Client: A tyrosine sits at the start of an exposed strand on my target, a peptidase A2 domain-containing protein from Candidatus Roizmanbacteria.

The target is: MLVIKFDYYSDITLRKDNSRVLSVIDRPKIPIKIRLSGKQSNTPILCLIDSGADMNLFPAHMGESIGIDITKYPQSGTRGIGNAPPIVTYKVPNIDLLIGYKAAPDYLIKADVFFTPNQQIPLLGREGFFKFFKMVSFINNEHIELHF

My starting minibinder is: NRDDDDRLILEVEVERDGDRARVTVRIYDADGNLTVEEVTVPESRVTPGFPYELGGLPPTSTSSPDGTTVRKRFVVAPEEVTIPLSAFPLSEDN

The two are predicted to dock like this:
Amino acid sequence: MLVIKFDYYSDITLRKDNSRVLSVIDRPKIPIKIRLSGKQSNTPILCLIDSGADMNLFPAHMGESIGIDITKYPQSGTRGIGNAPPIVTYKVPNIDLLIGYKAAPDYLIKADVFFTPNQQIPLLGREGFFKFFKMVSFINNEHIELHF
Amino acid sequence: NRDDDDRLILEVEVERDGDRARVTVRIYDADGNLTVEEVTVPESRVTPGFPYELGGLPPTSTSSPDGTTVRKRFVVAPEEVTIPLSAFPLSEDN
């Protein structure tokens, strides 16, 4: 049985309205390289594993960095809650997600990725990421396990 | 002066100390007042590190010769700021 483990990464948060302001927040981010049509990220992208997300949703600039013209792909608008403006996304199918930080990936999946100019943090969602594993475990706010 | 009141200078230092990383944040407000905060996290929470790209002006970055310390300087608006510690790549031996 294959199990891949990643420790959470720490972020520090600084609030403007508090003179004693440093907070440490641990988040389940994992290193991913993306690849399409022979073009690949040189540096891993830290992606948040997000069970609240339906699909993989990445900032548009990350697709552009490997030569993807996202405007050639089907787009849709997604209306937010209330009067929020729609979020435009571009679905790019069959992107290789190379999991890990080493030259040889720990694992490779081929998944759909939605790109949008409005996204800041790349998200790995249920239909585009979780479904490729028997189990995705978030353990003690400390590490992630991917079980095959 | 009114325009200058919006900015903060953050000097963030991450230093390896065994299996831990010491994080020091120096916060300079628009008047030049300094606040210093320090936390320690497990090193596994910051390694492996990768170059971090913030929107706006890129941070100034320096590393110690032995790669155990990385410092970055940020100029930010006085709003909530999140800085990933993975952006401070300590030397690769993990």
């Amino acid at each position: 049985m294959l199990v891949i483990k990643f420790d959470y990464y720490s972020d520090i948060t600084l609030r403007k309205d508090n003179s004693r302001v440093l907070s440490v927040i641990d988040r389940p981010k994992i290193p991913i390289k993306i690849r399409l049509s022979g073009k690949q990220s040189n540096t891993p992208i830290l992606c948040l594993i997000d069970s609240g997300a339906d699909m993989n949703l990445f900032p548009a600039h990350m697709g552009e960095s490997i030569g993807i013209d996202i405007t050639k792909y089907p787009q849709s608008g997604t209306r937010g809650i209330g009067n929020a403006p729609p979020i435009v996304t571009y679905k790019v199918p069959n992107i290789d997600l190379l999991i890990g930080y080493k030259a040889a990936p720990d694992y490779l999946i081929k998944a759909d990725v939605f790109f949008t100019p409005n996204q800041q943090i790349p998200l790995l969602g249920r239909e585009g990421f979780f479904k490729f594993f028997k189990m995705v475990s978030f353990i003690n706010n400390e590490h992630i396990e991917l079980h095959f | 002066n009114r325009d200058d009141d919006d900015r903060l200078i953050l000097e963030v230092e991450v230093e390896r100390d065994g299996d831990r990383a010491r994080v020091t944040v120096r916060i300079y407000d628009a008047d030049g007042n300094l606040t210093v905060e320090e936390v320690t996290v497990p090193e596994s929470r910051v390694t492996p590190g990768f170059p971090y790209e913030l929107g706006g002006l890129p941070p100034t970055s320096t590393s110690s010769p032995d790669g155990t310390t990385v410092r970055k300087r940020f100029v930010v608006a006085p709003e909530e700021v999140t800085i990933p510690l993975s952006a401070f790549p300590l030397s690769e031996d993990n």

Consultant: That tyrosine is Y9. Binder residues V81, I83 and L85 pair backbones with its strand at L14, I12 and S10. Binder R45 forms a salt bridge with target D26, and binder F50 rests against target P31, T43, P44, L46 and Y101. Nothing here has been made or tested; structures and outcomes are all predictions.

Client: Is the V25A, V39A, R45K, E80Q variant worth pursuing for binding?

Consultant: No, it is predicted to bind worse. Lysine keeps the bridge to target D26 but loses arginine's contacts with S10 and E142. Binder A39 hardly reaches target L22 and V24, and Q80 lets go of target T13. Any of these losses could contribute.

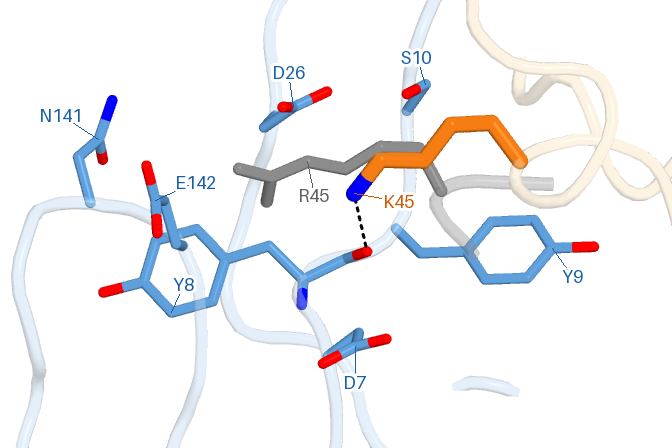
R45K beside target Y8, S10, D26 and E142, with the old side chain gray, the new one orange and target residues blue. Throughout, dashed lines are the polar contacts of just the one model drawn; the text follows the consensus of the predictions, so the two can differ.

Client: Do E37D, T47Q, F50A and V81I tend to improve or spoil binding?

Consultant: They tend to spoil it in the predictions. Alanine gives up the whole target patch that F50 covers, and the shorter D37 leaves target L22. Lost packing is the likely cause, though no change is isolated.

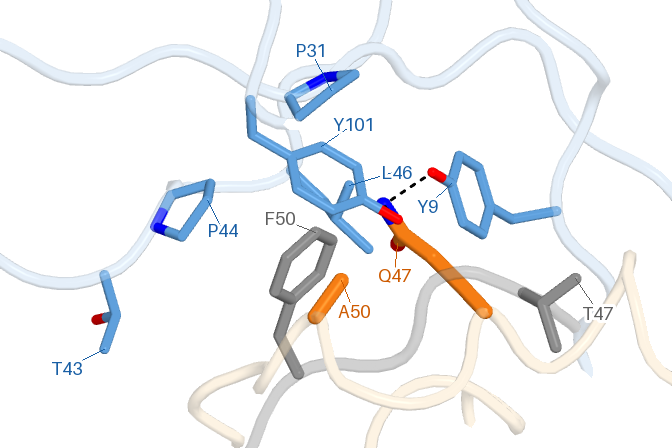
F50A and T47Q near target Y9, P31, L46 and Y101.

Client: Do L10I, V81I and I83L weaken the interaction?

Consultant: No, the modelled interaction is essentially unaffected. These similar hydrophobic residues preserve the packing and backbone hydrogen bonds with target I12 and L14. The starting design remains the parent, the best so far, on which each step builds.

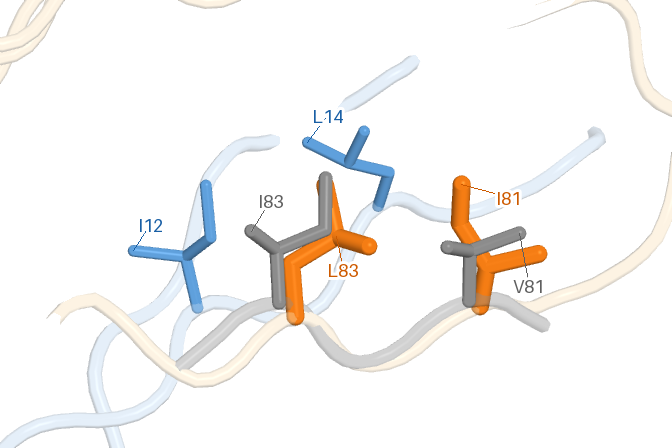
V81I and I83L beside target I12 and L14.

Client: Is V25P with S44F, R45E and P84A worth pursuing?

Consultant: No, predicted binding is far worse, with no reliable placement of the binder. By inference, glutamate at 45 could repel target D26, while proline could disrupt the binder's second strand.

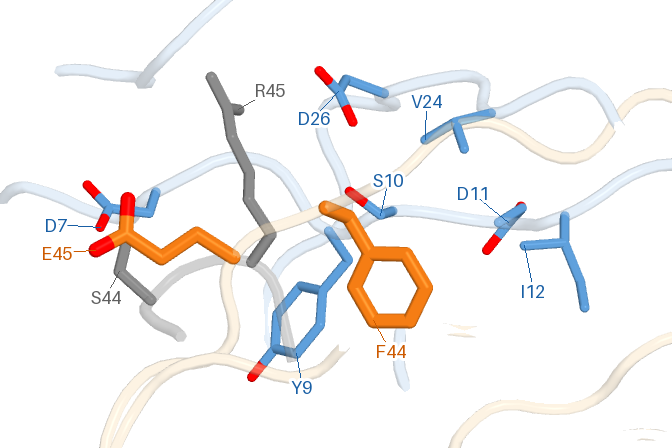
R45E and S44F, laid onto the parent's pose, near target D7, S10 and D26.

Client: Would E37S, E79D, V81I and P84N help or harm binding?

Consultant: They are expected to harm it greatly. The pose is too uncertain for contacts to explain why. V81I also appears in the neutral step, so suspicion leans toward the other changes.

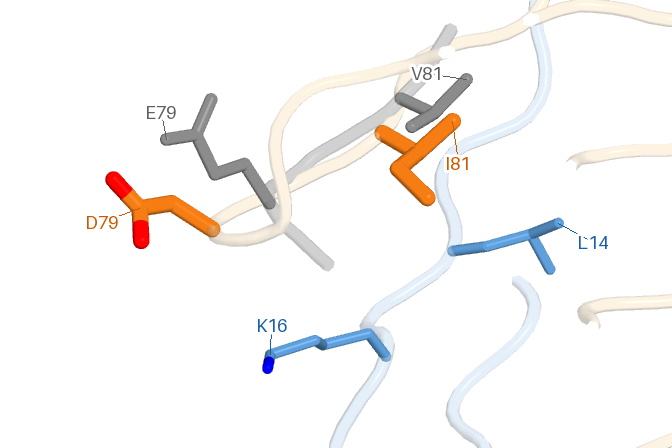
V81I and E79D near target L14 and K16.

Client: Do V46A, P48L and E79M weaken the interaction?

Consultant: Yes, severely in the prediction, which settles on no trustworthy arrangement. The parent's P48 touches target Y101, and its backbone hydrogen-bonds to target Y9. Losing proline's rigidity might loosen that loop.

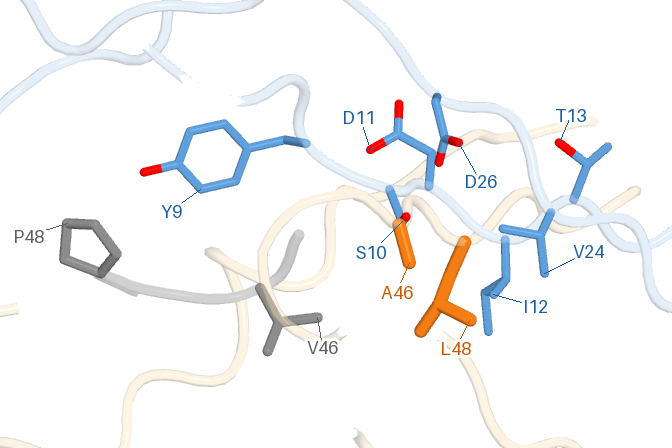
P48L and V46A, overlaid on the parent's pose, with target Y9, S10 and D26.

Client: Is the E43L, S44K, E53D, G56D variant worth taking further?

Consultant: Yes, it is predicted to bind better and becomes the parent. K44 still touches target D7 but lacks serine's hydrogen bond, and the other new residues make no lasting contact. Elsewhere, binder R45 gains a hydrogen bond to target Y8's backbone, and V81 gains packing on target L14. The contacts don't clearly explain the improvement.

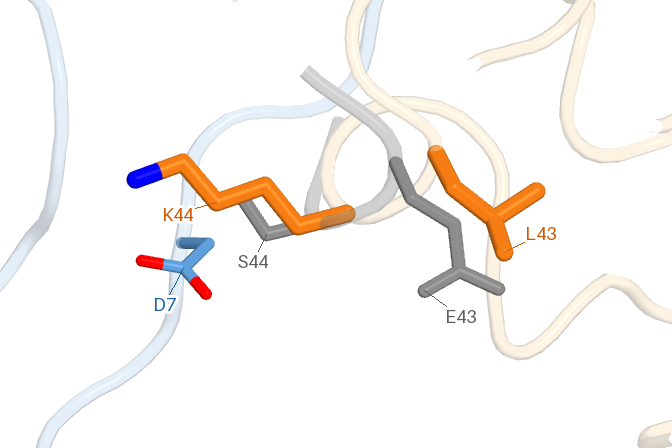
S44K and E43L with target D7.

Client: Do P51K, Y52S and E80D tend to improve or spoil binding?

Consultant: They tend to improve computed binding, and this becomes the parent. Unlike the tyrosine, S52 engages the target, hydrogen-bonding to P44's backbone and touching I45. Neighbouring D53 now bonds to target L46's backbone. D80 keeps the parent's salt bridge to target R15 and trades T13 packing for a bond to K16's backbone. Short polar side chains may let both loops settle closer.

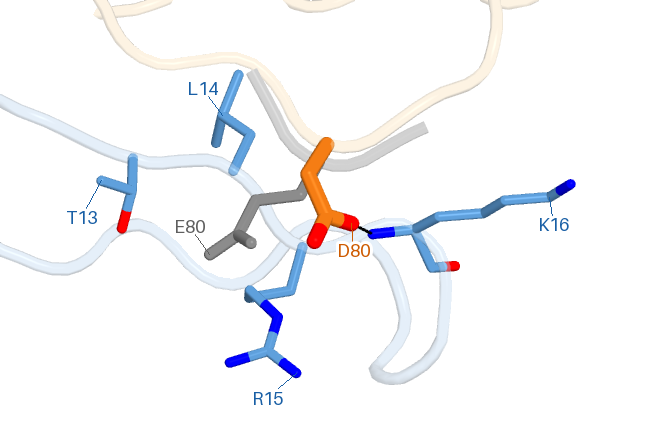
E80D beside target T13, R15 and K16.

Client: Do E38F, S52M, T82Q and L85H loosen the interaction?

Consultant: Yes, it is predicted to weaken sharply, leaving no dependable pose. Methionine lacks the hydroxyl of S52, and histidine puts a polar ring where L85 meets target I12. Either could hurt.

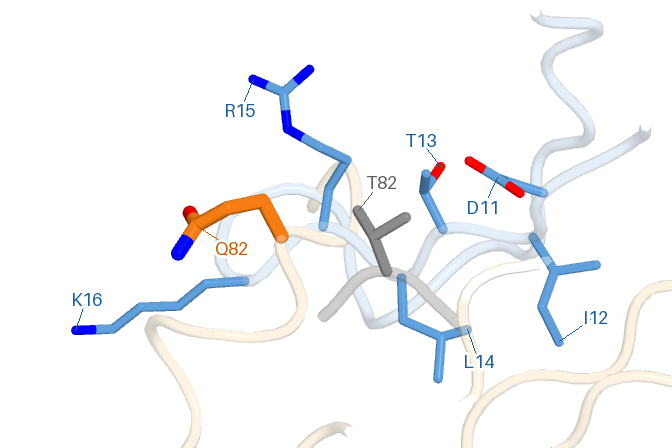
T82Q, laid onto the parent's pose, near target D11 and T13.

Client: Is E38K with F50E and G55A worth pursuing?

Consultant: No, expected binding is far worse, and the docking is uncertain. F50E would put a charge against the largely hydrophobic patch of target P31, L46 and Y101, which is plausibly costly.

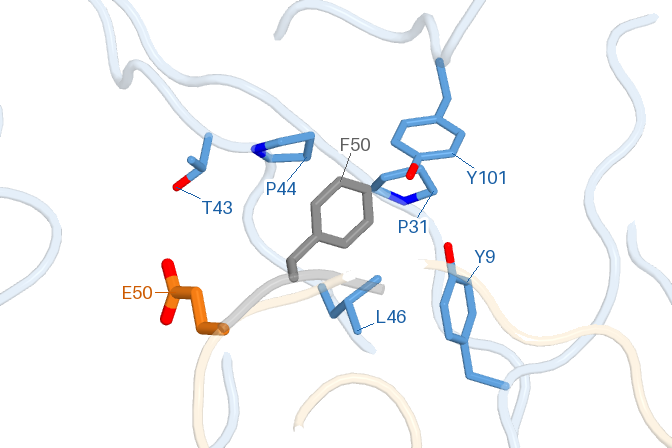
F50E with target P31, P44, L46 and Y101.

Client: Could you tell me whether E37S, F50P, S63R and D80E improve or spoil binding?

Consultant: They spoil predicted binding badly. Proline only grazes the patch F50 fills, and binder S52 and D53 lose their bonds to the target backbone. E80 returns to target T13, abandoning R15 and K16. S37 gains a bond to target R20's backbone, apparently too little to compensate.

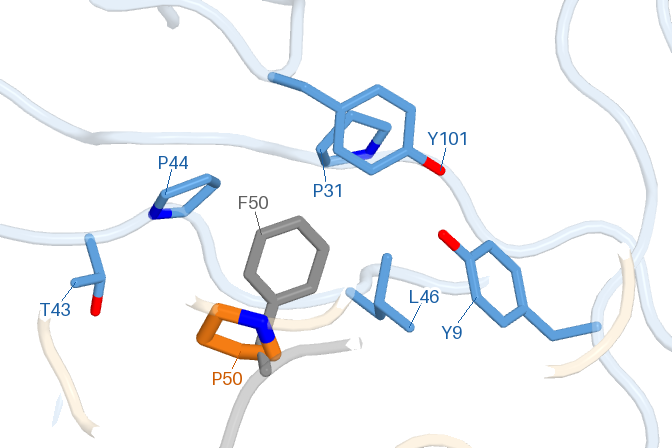
F50P near target P31, T43, P44 and Y101.

Client: Do L10Y, V23F and D80Q weaken the interaction?

Consultant: Yes, greatly in the model, with no credible pose to inspect. Glutamine cannot form the salt bridge to target R15, and the aromatic rings may crowd the packing around target I12 and L14.

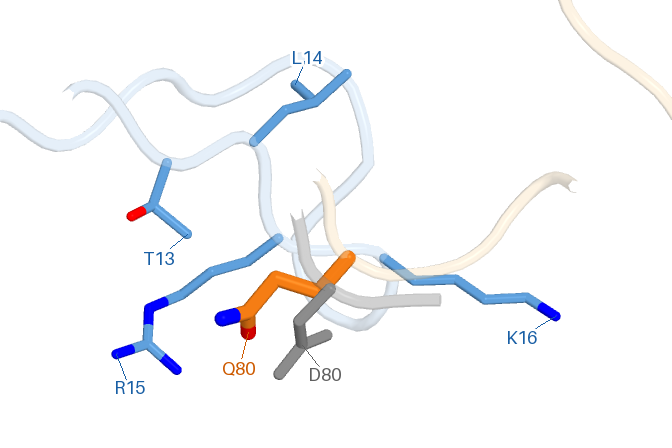
D80Q beside target R15 and K16.

Client: Does the R45T, D53F, S86W variant merit pursuing?

Consultant: No, it is predicted to bind far worse. T45 holds target S10 but loses Y8, D26 and E142, probably for want of length and charge. F53 drops the bond to target L46, while W86 packs there instead of on target Y9.

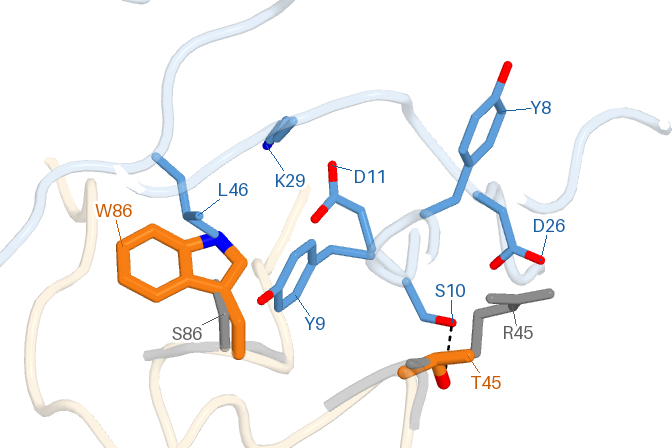
R45T and S86W with target Y9, S10, D26 and L46.

Client: Are L10M, D53V and L85N likely to help or hurt binding?

Consultant: They hurt computed binding a great deal, and the pose shifts. M10 loses target L14, V53 loses target L46, and N85 leaves target S10 and I12 for Y9. A polar residue at 85 may fail to anchor that end of the strand pairing.

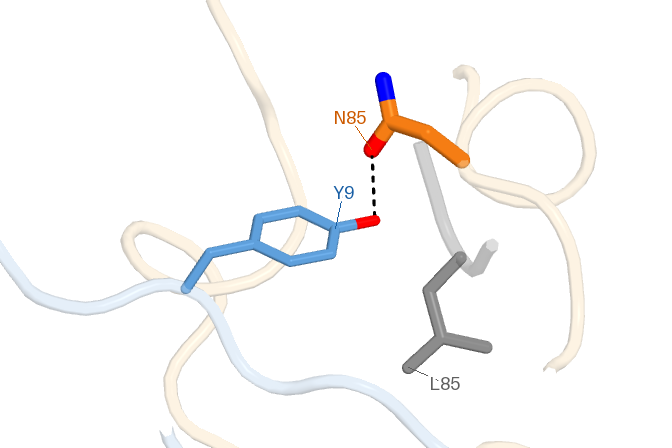
L85N near target Y9, with the parent laid onto the new pose.

Client: Do K44S, T47F and E79D weaken the interaction?

Consultant: Yes, the predicted weakening is large. F47 gains packing on target Y9 and Y101, but binder P48 loses its bond to Y9, and S52 releases target P44 and I45. The ring may displace the loop. D79 also loses the backbone bond to target R20.

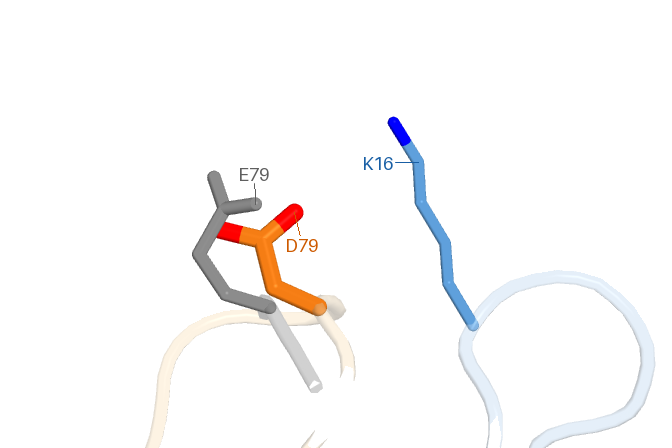
E79D near target K16.

Client: Which design comes out best overall?

Consultant: The one carrying E43L, S44K, P51K, Y52S, E53D, G56D and E80D. It is predicted to bind far better than the start, with a confidently modelled interface.

Its sequence is: NRDDDDRLILEVEVERDGDRARVTVRIYDADGNLTVEEVTVPLKRVTPGFKSDLGDLPPTSTSSPDGTTVRKRFVVAPEDVTIPLSAFPLSEDN

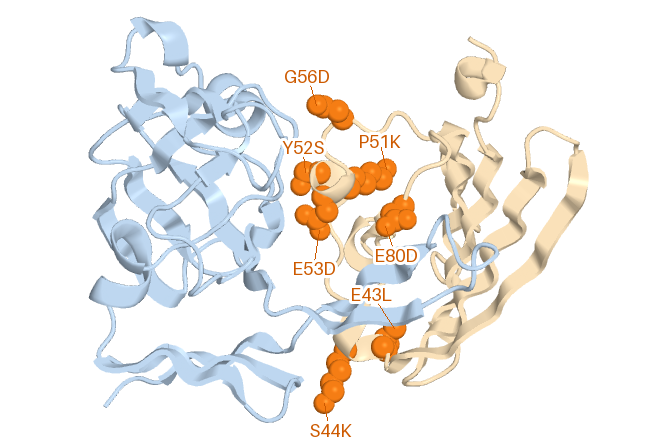
The final complex, with the target pale blue, the binder pale orange and side chains that differ from the start as orange spheres.

Client: What does this target want from a binder?

Consultant: The predictions favor backbone pairing from binder 81, 83 and 85 along target S10 to L14, supported by aliphatic side chains, with conservative swaps tolerated at 10, 81 and 83. Binder valines 25, 39 and 41 cover target L22 and V24.

In the binder's loops, they favor arginine at 45 for target D26 and E142, proline at 48, and phenylalanine at 50 for the hydrophobic patch. Short polar residues at 52 and 53 suit the target backbone at P44 and L46, and aspartate at 80 suits target R15 and K16.

Because the changes come in groups, blame is tentative, but the predictions argue against replacing binder R45 or F50, making 85 polar, or putting large hydrophobic residues at 47, 52 or 53.